Interviewer: The target is a type II toxin-antitoxin system RelE/ParE family toxin from Collinsella: MTYRIRVVPALTERLGEITTYIRDDLGLPKSASMLYDDLEAKFAVIEEFPRAYMVDKDASRAIGEEIRGVSIRSFKLLYWIDDAEQTVLAFAILFRGEDPKALSKNTFLL

The starting design is a nanobody, numbered sequentially along its chain: QVQLQESGGGLVQPGGSLRLSCAASGTSSNIVNMGWYRQAPGKERELVASIIGRSVLSYAESVEGRFTISRDNVKNTLYLQMNSLKPEDTAMYYCRDYVEGSWGQGTQVTVSS

Predicted starting complex, target first:
């Protein structure tokens, strides 16, 4: 059974900021494009197998829910599974080494 | 470089509907990571709806259930179907391509009796 993926608006905005930085500040437009390609590939897996990627223990502790993470280039995408609605909510993307301890339940609501 | 052209704005009564279009050109590839934004007078530009890849959607809470984002890959065109329009939806509406960071020129939507 396929899950629907939703992203919170804040994640959409963050992705735009990241790709603008990669493209304009780093001068790497192909890398910015490939970030979205890789994201789509990971979403395709998650739609079919929402539990394919590991639980992120630090994010789960910070939020108080079971949070899973998947690497996308030098970033980690965080998502939560709503089995009742058969929906996956993607809500954050972190740089490698970024501390997820600042995350909270309010991050879902953004 | 991607070029974006919005159309479909106009004046409409409360409760009415409009369909915005954003035609993308200047590339041989389909543009698949796009969104609609709006800016009302005196306010910051805000995300209205986005589509990432084939089917990954996001909607602002204020428009959920009333607006629908969609894309026609053959025409390389992004749409925003806007139903049950309210005066609070009055704004300049912009489409955006996330990969190149391009913006359209905007199309005005005015909801007034």
């Amino acid at each position: 059974m396929t899950y629907r993926i939703r992203v919170v608006p804040a994640l959409t905005e963050r992705l735009g900021e990241i790709t603008t930085y990669i493209r304009d500040d780093l001068g790497l437009p192909k890398s910015a494009s490939m970030l979205y390609d890789d994201l789509e590939a990971k979403f395709a897996v998650i739609e079919e197998f929402p539990r394919a990627y590991m639980v992120d223990k630090d994010a789960s502790r910070a939020i108080g829910e079971e949070i899973r993470g998947v690497s996308i280039r030098s970033f980690k995408l965080l998502y939560w599974i709503d089995d009742a609605e058969q929906t996956v909510l993607a809500f954050a993307i972190l740089f490698r080494g970024e501390d997820p301890k600042a995350l909270s339940k309010n991050t879902f609501l953004l | 470089q991607v070029q974006l052209q919005e159309s479909g704005g106009g004046l409409v009564q409360p409760g009415g509907s409009l369909r915005l279009s954003c035609a993308a050109s200047g590339t041989s590839s389909n543009i698949v990571n796009m969104g609609w934004y709006r800016q009302a007078p005196g306010k910051e530009r805000e995300l209205v709806a986005s589509i990432i890849g084939r089917s990954v959607l996001s909607y602002a809470e204020s428009v959920e259930g009333r607006f629908t984002i969609s894309r026609d890959n053959v025409k390389n065109t992004l749409y925003l179907q806007m139903n049950s329009l309210k005066p609070e939806d009055t704004a300049m509406y912009y489409c955006r391509d996330y990969v190149e960071g391009s913006w359209g020129q905007g199309t005005q939507v005015t909801v007034s009796s």

How does it sit?

Designer: Every structure and binding effect here is a computational prediction, not a measurement. CDR2 runs along the target strand from Ile5 to Val7, pairing backbones there. CDR3 lies against the target's helices at Tyr36 and Arg23, while framework residues reach the target's Arg6, Pro9, Thr12 and Glu13.

Interviewer: Does N33Y/V99S enhance binding?

Designer: No, predicted binding falls sharply. Binder Asn33 and Val99 both rest against target Tyr36 in the parent sequence. Enlarging one and making the other polar may spoil that fit, but the variant has no reliable placement to inspect.

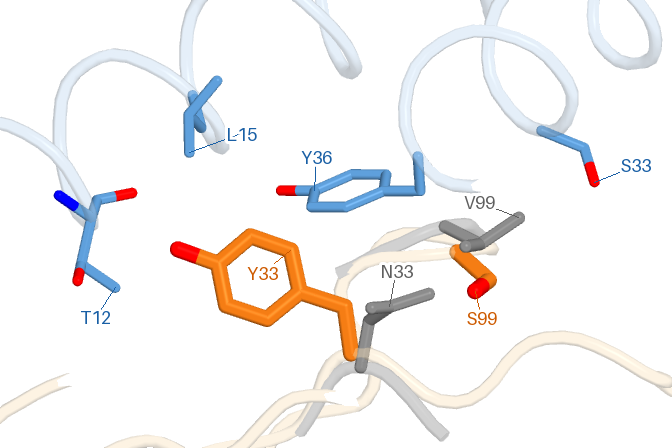
V99S and N33Y overlaid on the parent pose near target Ser33 and Tyr36, with old side chains gray, new ones orange and target residues blue. Dashes in these pictures mark polar contacts in a single prediction; the text counts only contacts that most of the models share.

Interviewer: Following S58L/E100Y, how does the binder compare with the parent sequence?

Designer: It is predicted to bind far worse, and its position is uncertain. Binder Ser58 hydrogen-bonds to the backbone of target Val7, which leucine's side chain cannot do. Glu100 holds target Arg23 through its backbone. Either substitution could be responsible.

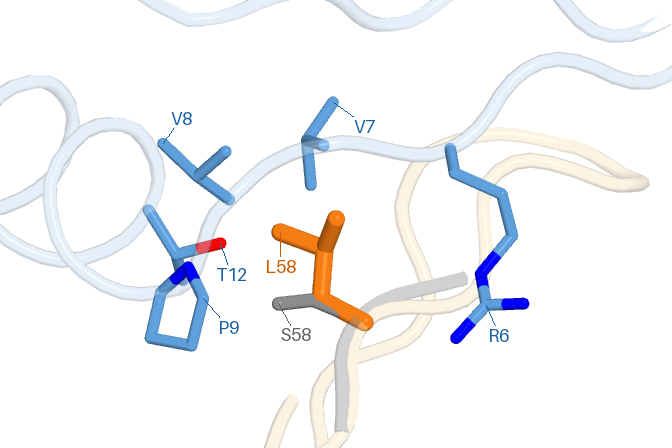
S58L overlaid on the parent pose near target Val7 and Pro9.

Interviewer: Should G53E/V56L/L57F/S58R be avoided?

Designer: Yes, modelled binding drops steeply. These all enlarge CDR2, where Val56 nestles against target Ile5, Val7 and Phe43, and Gly53 lies near target Glu40. Crowding or charge repulsion is plausible, though no dependable pose emerges.

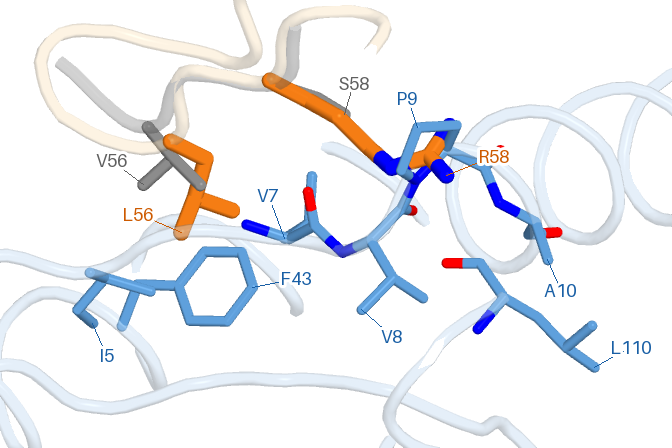
V56L and S58R overlaid on the parent pose near target Ile5, Val7 and Phe43.

Interviewer: Suppose Y98W were present. Would the binder be poorer?

Designer: Yes, much poorer in the prediction. Tyr98 in CDR3 fits against target Thr12 and Tyr36, with a backbone hydrogen bond to Thr19. The variant cannot be placed confidently, suggesting that tryptophan is too bulky there.

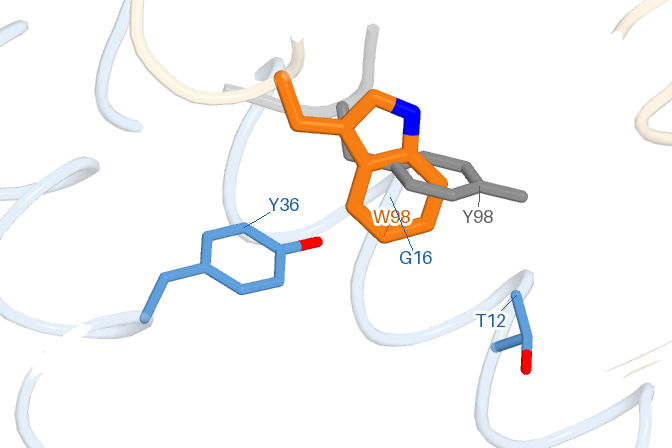
Y98W near target Thr12, Gly16 and Tyr36.

Interviewer: Does Y59M/V99I strengthen binding?

Designer: No, it is expected to weaken it greatly. Binder Tyr59 only grazes target Arg6 and Pro9, while Val99 sits against Ser33 and Tyr36. Isoleucine might overfill that spot, but without a trustworthy pose the cause stays open.

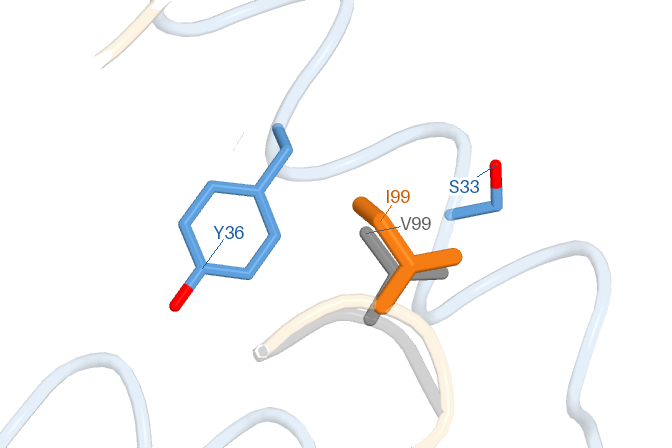
V99I overlaid on the parent pose near target Ser33 and Tyr36.

Interviewer: How does S58Q/G101I compare?

Designer: Its computed binding is far worse, with no settled pose. Glutamine may be too long to reproduce Ser58's bond to target Val7, and isoleucine adds bulk where binder Gly101 skims target Arg23.

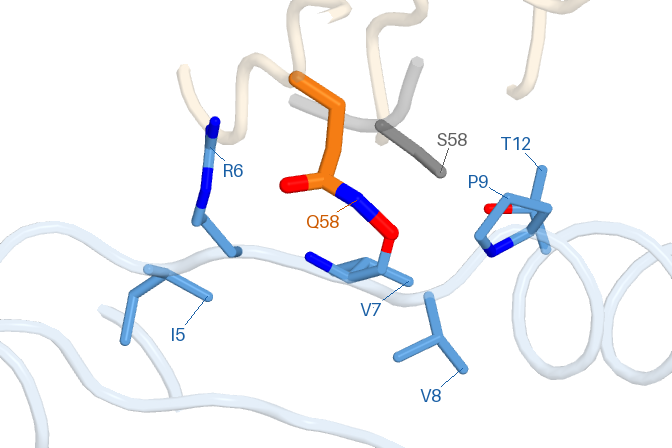
S58Q near target Val7, Pro9 and Thr12.

Interviewer: Should we avoid S50Y/I52F/S58R/Y98L?

Designer: Yes, predicted binding drops heavily. Binder Ser50 hydrogen-bonds to target Thr12, and Ile52 leans on target Tyr36 and Leu39. Aromatic rings could crowd both sites, but positions 58 and 98 change too, and the placement is too uncertain to assign blame.

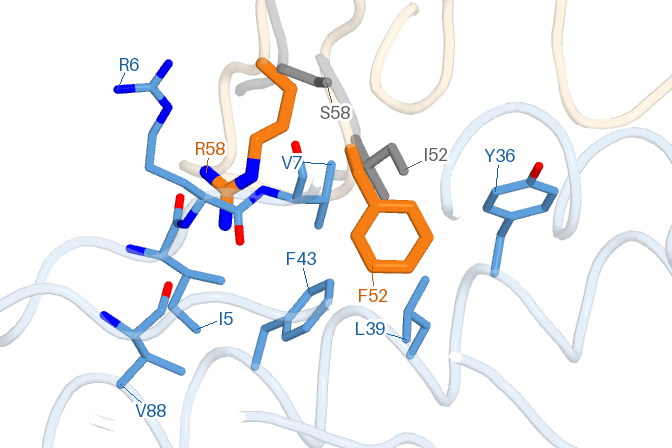
I52F and S58R overlaid on the parent pose near target Val7, Tyr36 and Leu39.

Interviewer: Would Y98L alone make a poorer binder?

Designer: No, a better one by prediction, and it becomes the parent sequence. Leucine keeps the contacts with target Thr12 and Tyr36 but loses the backbone bond to Thr19. Binder Asn33 gains a hydrogen bond to target Glu40, while binder Tyr37 lets go of Glu13. Considering tryptophan's result, a smaller hydrophobic side chain seems to fit more easily.

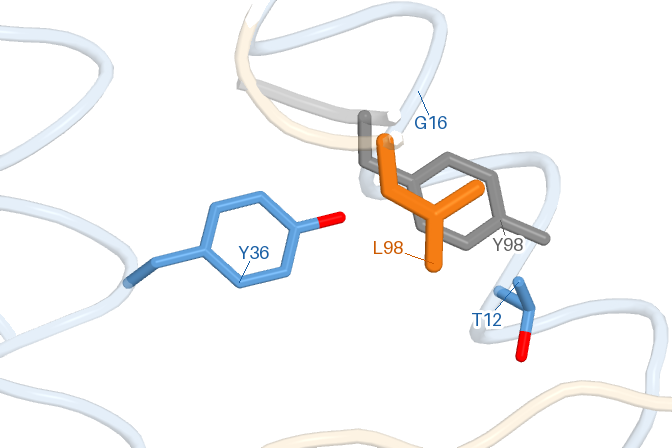
Y98L near target Thr12, Gly16 and Tyr36.

Interviewer: Does S55N/L57T enhance binding?

Designer: No, modelled binding is essentially unaltered, so the parent sequence stays. Binder Asn55 hydrogen-bonds to target Glu47, which serine now only brushes. Thr57 keeps the pairing with target Val7 but loses a bond to Arg6, and binder Asn33 releases Glu40. Gains and losses may cancel.

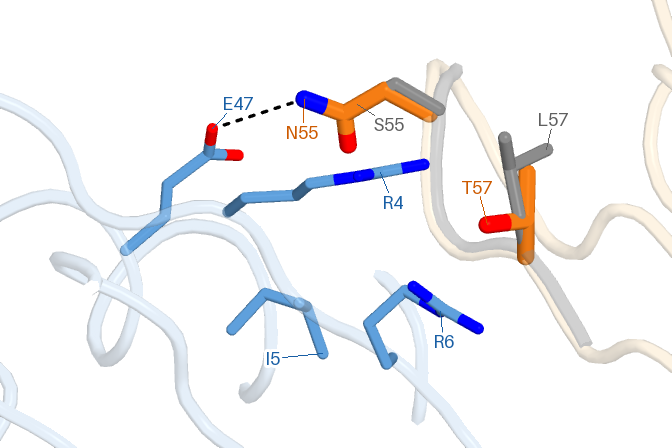
L57T and S55N near target Ile5, Arg6 and Glu47.

Interviewer: Following S58G, how does the binder fare?

Designer: It is predicted to bind far worse. Glycine gives up serine's hydrogen bond and close contact with target Val7. In this parent sequence, that hydroxyl apparently helps secure CDR2.

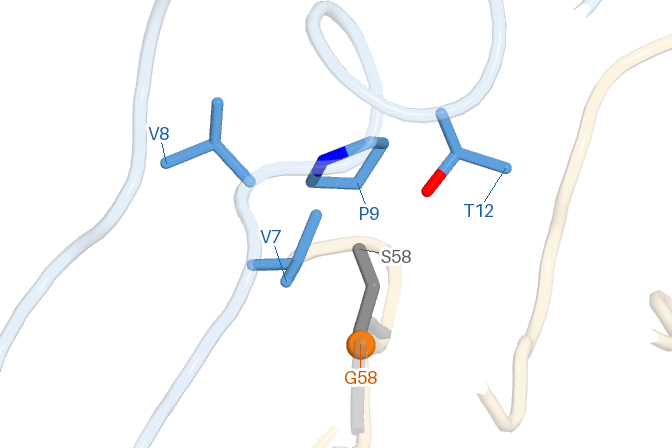
S58G near target Val7, Pro9 and Thr12.

Interviewer: Should Y59S/V99S be avoided?

Designer: Yes, computed binding drops sharply. Binder Ser99 keeps the backbone bond to target Arg23 but loses valine's packing against Ser33 and Tyr36. Binder Arg54 also loses its salt bridge to target Glu47. New hydrogen bonds, including one from binder Ser59's backbone to target Arg6, apparently fail to compensate.

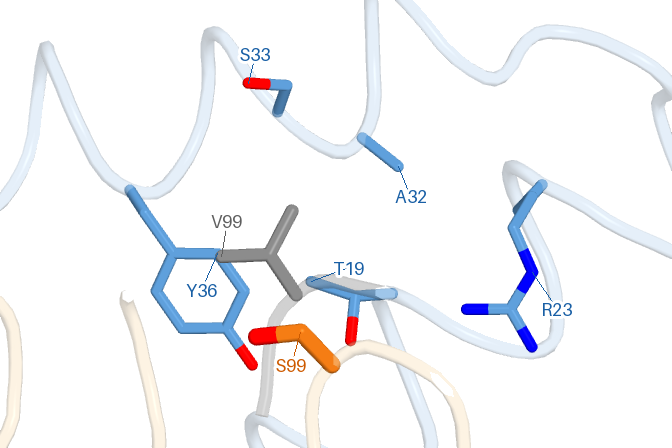
V99S near target Arg23, Ser33 and Tyr36.

Interviewer: Suppose S28G/S55N/L57T/S58G were present. Would binding suffer?

Designer: No, it is predicted to improve, and all four are carried forward. Binder Asn55 bonds to target Glu47, Thr57 keeps the strand pairing, and Gly58 hardly meets Val7. Position 28 in CDR1 has no lasting contact before or after. The contacts don't explain the gain, but glycine's effect at 58 evidently depends on the rest of the sequence.

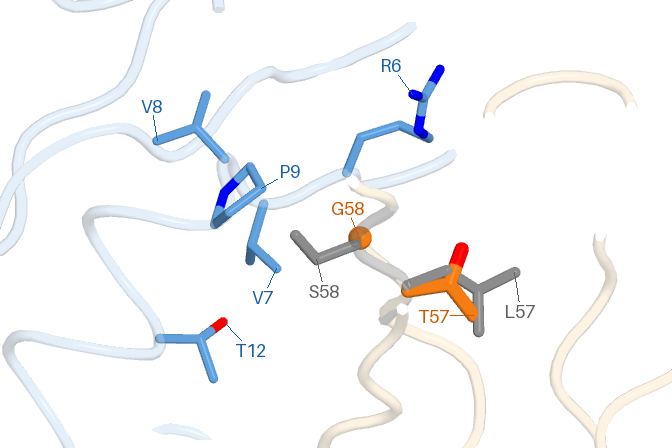
L57T and S58G near target Arg6, Val7 and Pro9.

Interviewer: Does V32N/E100R enhance binding?

Designer: Yes, in the prediction, and this becomes the parent sequence. Binder Asn32 loses valine's faint contact with target Glu40, and Arg100 keeps the backbone bond to target Arg23. No new contact accounts for the improvement, and neither substitution can take sole credit.

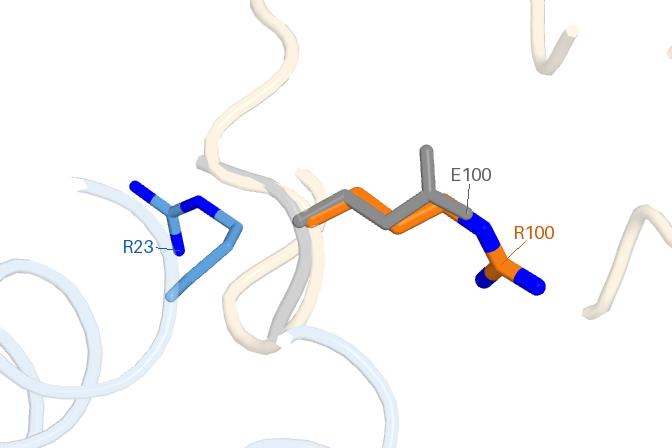
E100R beside target Arg23.

Interviewer: How does I31T compare with the parent sequence?

Designer: It is expected to bind comparably and is not kept. Neither side chain at this CDR1 position touches the target consistently, so added polarity probably matters little.

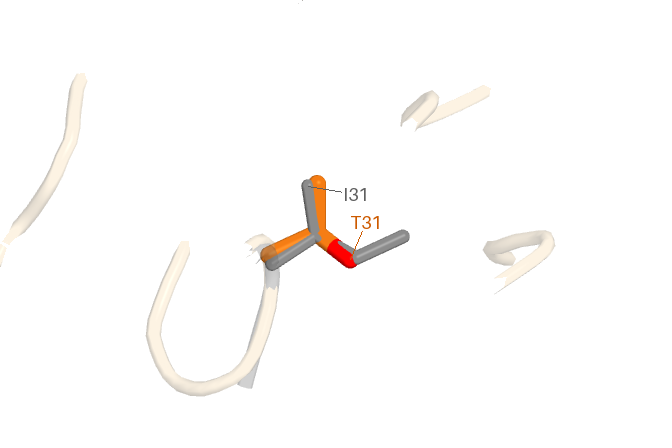
I31T, with no target residue close enough to be drawn.

Interviewer: Should G53S/G58V be avoided?

Designer: Yes, modelled binding falls a long way. Binder Ser53 now presses against target Glu40, and Val58 against Val7 and Pro9. However, Thr57's backbone pairing disappears, along with Leu47's contact with target Pro9 and Arg54's salt bridge. The added bulk may pry CDR2 off the strand.

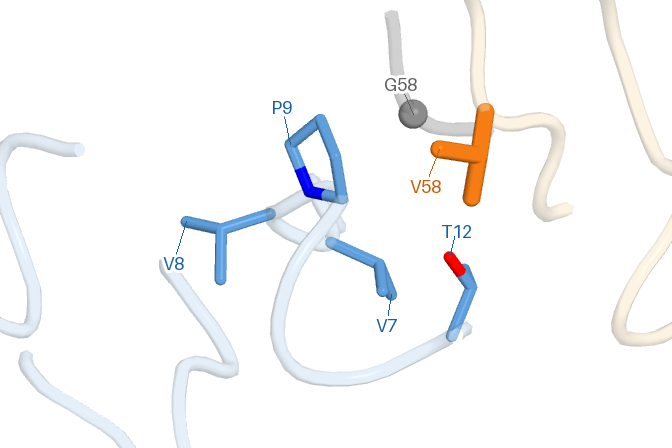
G58V near target Val7, Pro9 and Thr12.

Interviewer: Would G58S/R100E make the binder poorer?

Designer: Yes, it is predicted to be poorer. Binder Ser58 regains its hydrogen bond to target Val7, Val56 touches Val7 again, and Glu100 keeps the bond to target Arg23. Those contacts don't explain the decline, and either reversal could contribute.

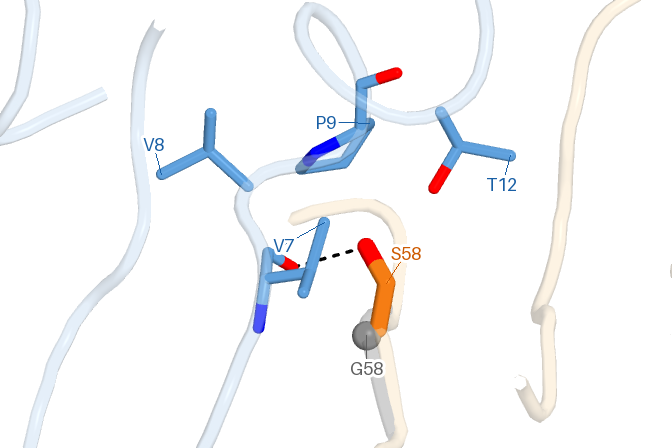
G58S near target Val7, Pro9 and Thr12.

Interviewer: Does N33M/N55L/V56F/R100W improve binding?

Designer: No, computed binding is far weaker, with no credible placement. Phenylalanine may overfill binder Val56's site against target Ile5 and Phe43. The other substitutions put hydrophobic side chains near target Tyr36, Glu47 and Arg23, so the cause is unresolved.

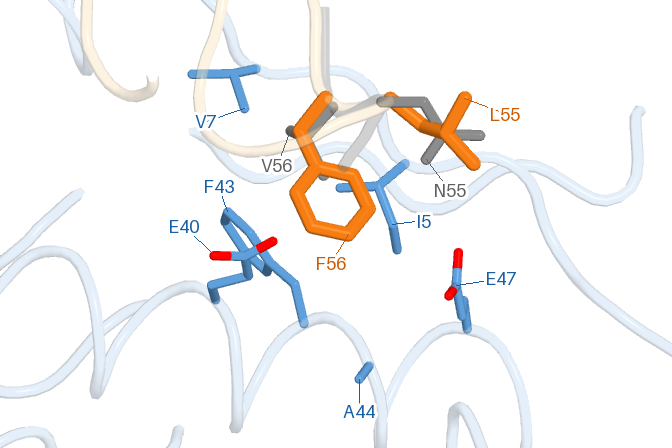
V56F and N55L near target Ile5, Phe43 and Glu47.

Interviewer: Following T57S/Y59L/L98K/G101R, where does the binder stand?

Designer: Far below the parent sequence in predicted binding. Binder Lys98 and Arg101 form salt bridges with target Glu13 and Asp24, and Ser57 keeps the strand pairing. But the pose shifts, losing position 98's contact with target Tyr36, Val99's bond to Arg23 and Arg54's bridge to Glu47. The new charges may draw CDR3 out of its seat.

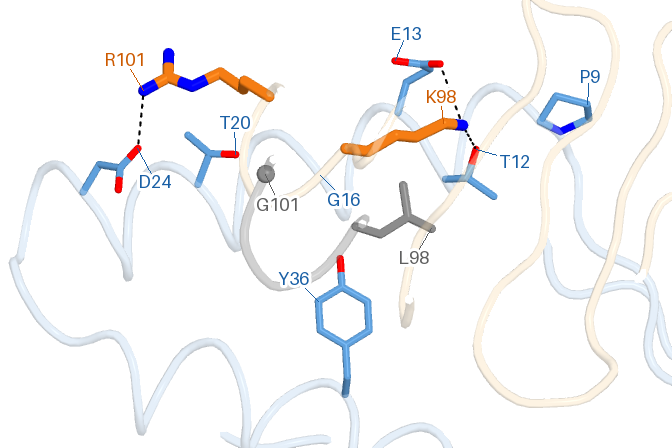
L98K and G101R near target Glu13, Asp24 and Tyr36.

Interviewer: Should R54K/T57I be avoided?

Designer: Not necessarily; it is neutral in the prediction and is not kept. Binder Lys54 retains the backbone bond to target Glu40 without the bridge to Glu47, so that bridge seems dispensable here. Ile57 still pairs with target Val7, as suits a contact made by the backbone.

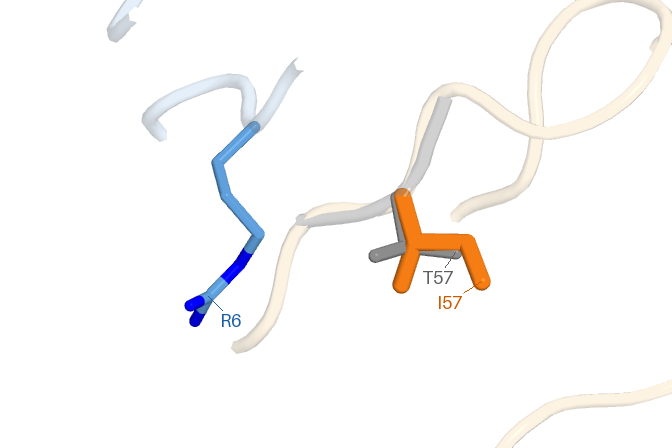
T57I beside target Arg6.

Interviewer: Which design comes out best?

Designer: The one carrying S28G/V32N/S55N/L57T/S58G/Y98L/E100R, which has a confidently modelled interface and far better predicted binding than the start: QVQLQESGGGLVQPGGSLRLSCAASGTGSNINNMGWYRQAPGKERELVASIIGRNVTGYAESVEGRFTISRDNVKNTLYLQMNSLKPEDTAMYYCRDLVRGSWGQGTQVTVSS

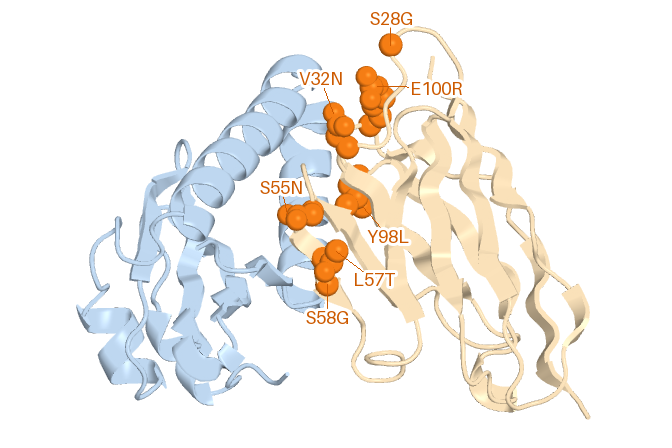
The final complex, with the target pale blue, the binder pale orange and side chains that differ from the start as orange spheres.

Interviewer: What does this target want from a binder?

Designer: The predictions favor compact side chains around target Tyr36: leucine at binder position 98, with Val99 and Asn33 retained. They also favor CDR2 lying close along the target strand, with Val56 against Ile5 and Phe43 and position 57 pairing with Val7. Leucine, threonine and isoleucine all support that pairing. Position 58 does best small, with serine or glycine depending on the surrounding sequence.

Around these, the best design keeps binder Leu47 against target Pro9 and Thr12, Ser50 bonded to Thr12, Glu64 paired with Arg6, and Arg54 reaching Glu40 and Glu47. The backbone of binder Val99 and Arg100 holds target Arg23.

The predictions argue against tryptophan at 98 and, less directly because those substitutions come in groups, against added bulk in CDR2 or replacing Val99. New salt bridges or extra packing appear not to pay when they displace the strand pairing or the contacts with target Tyr36.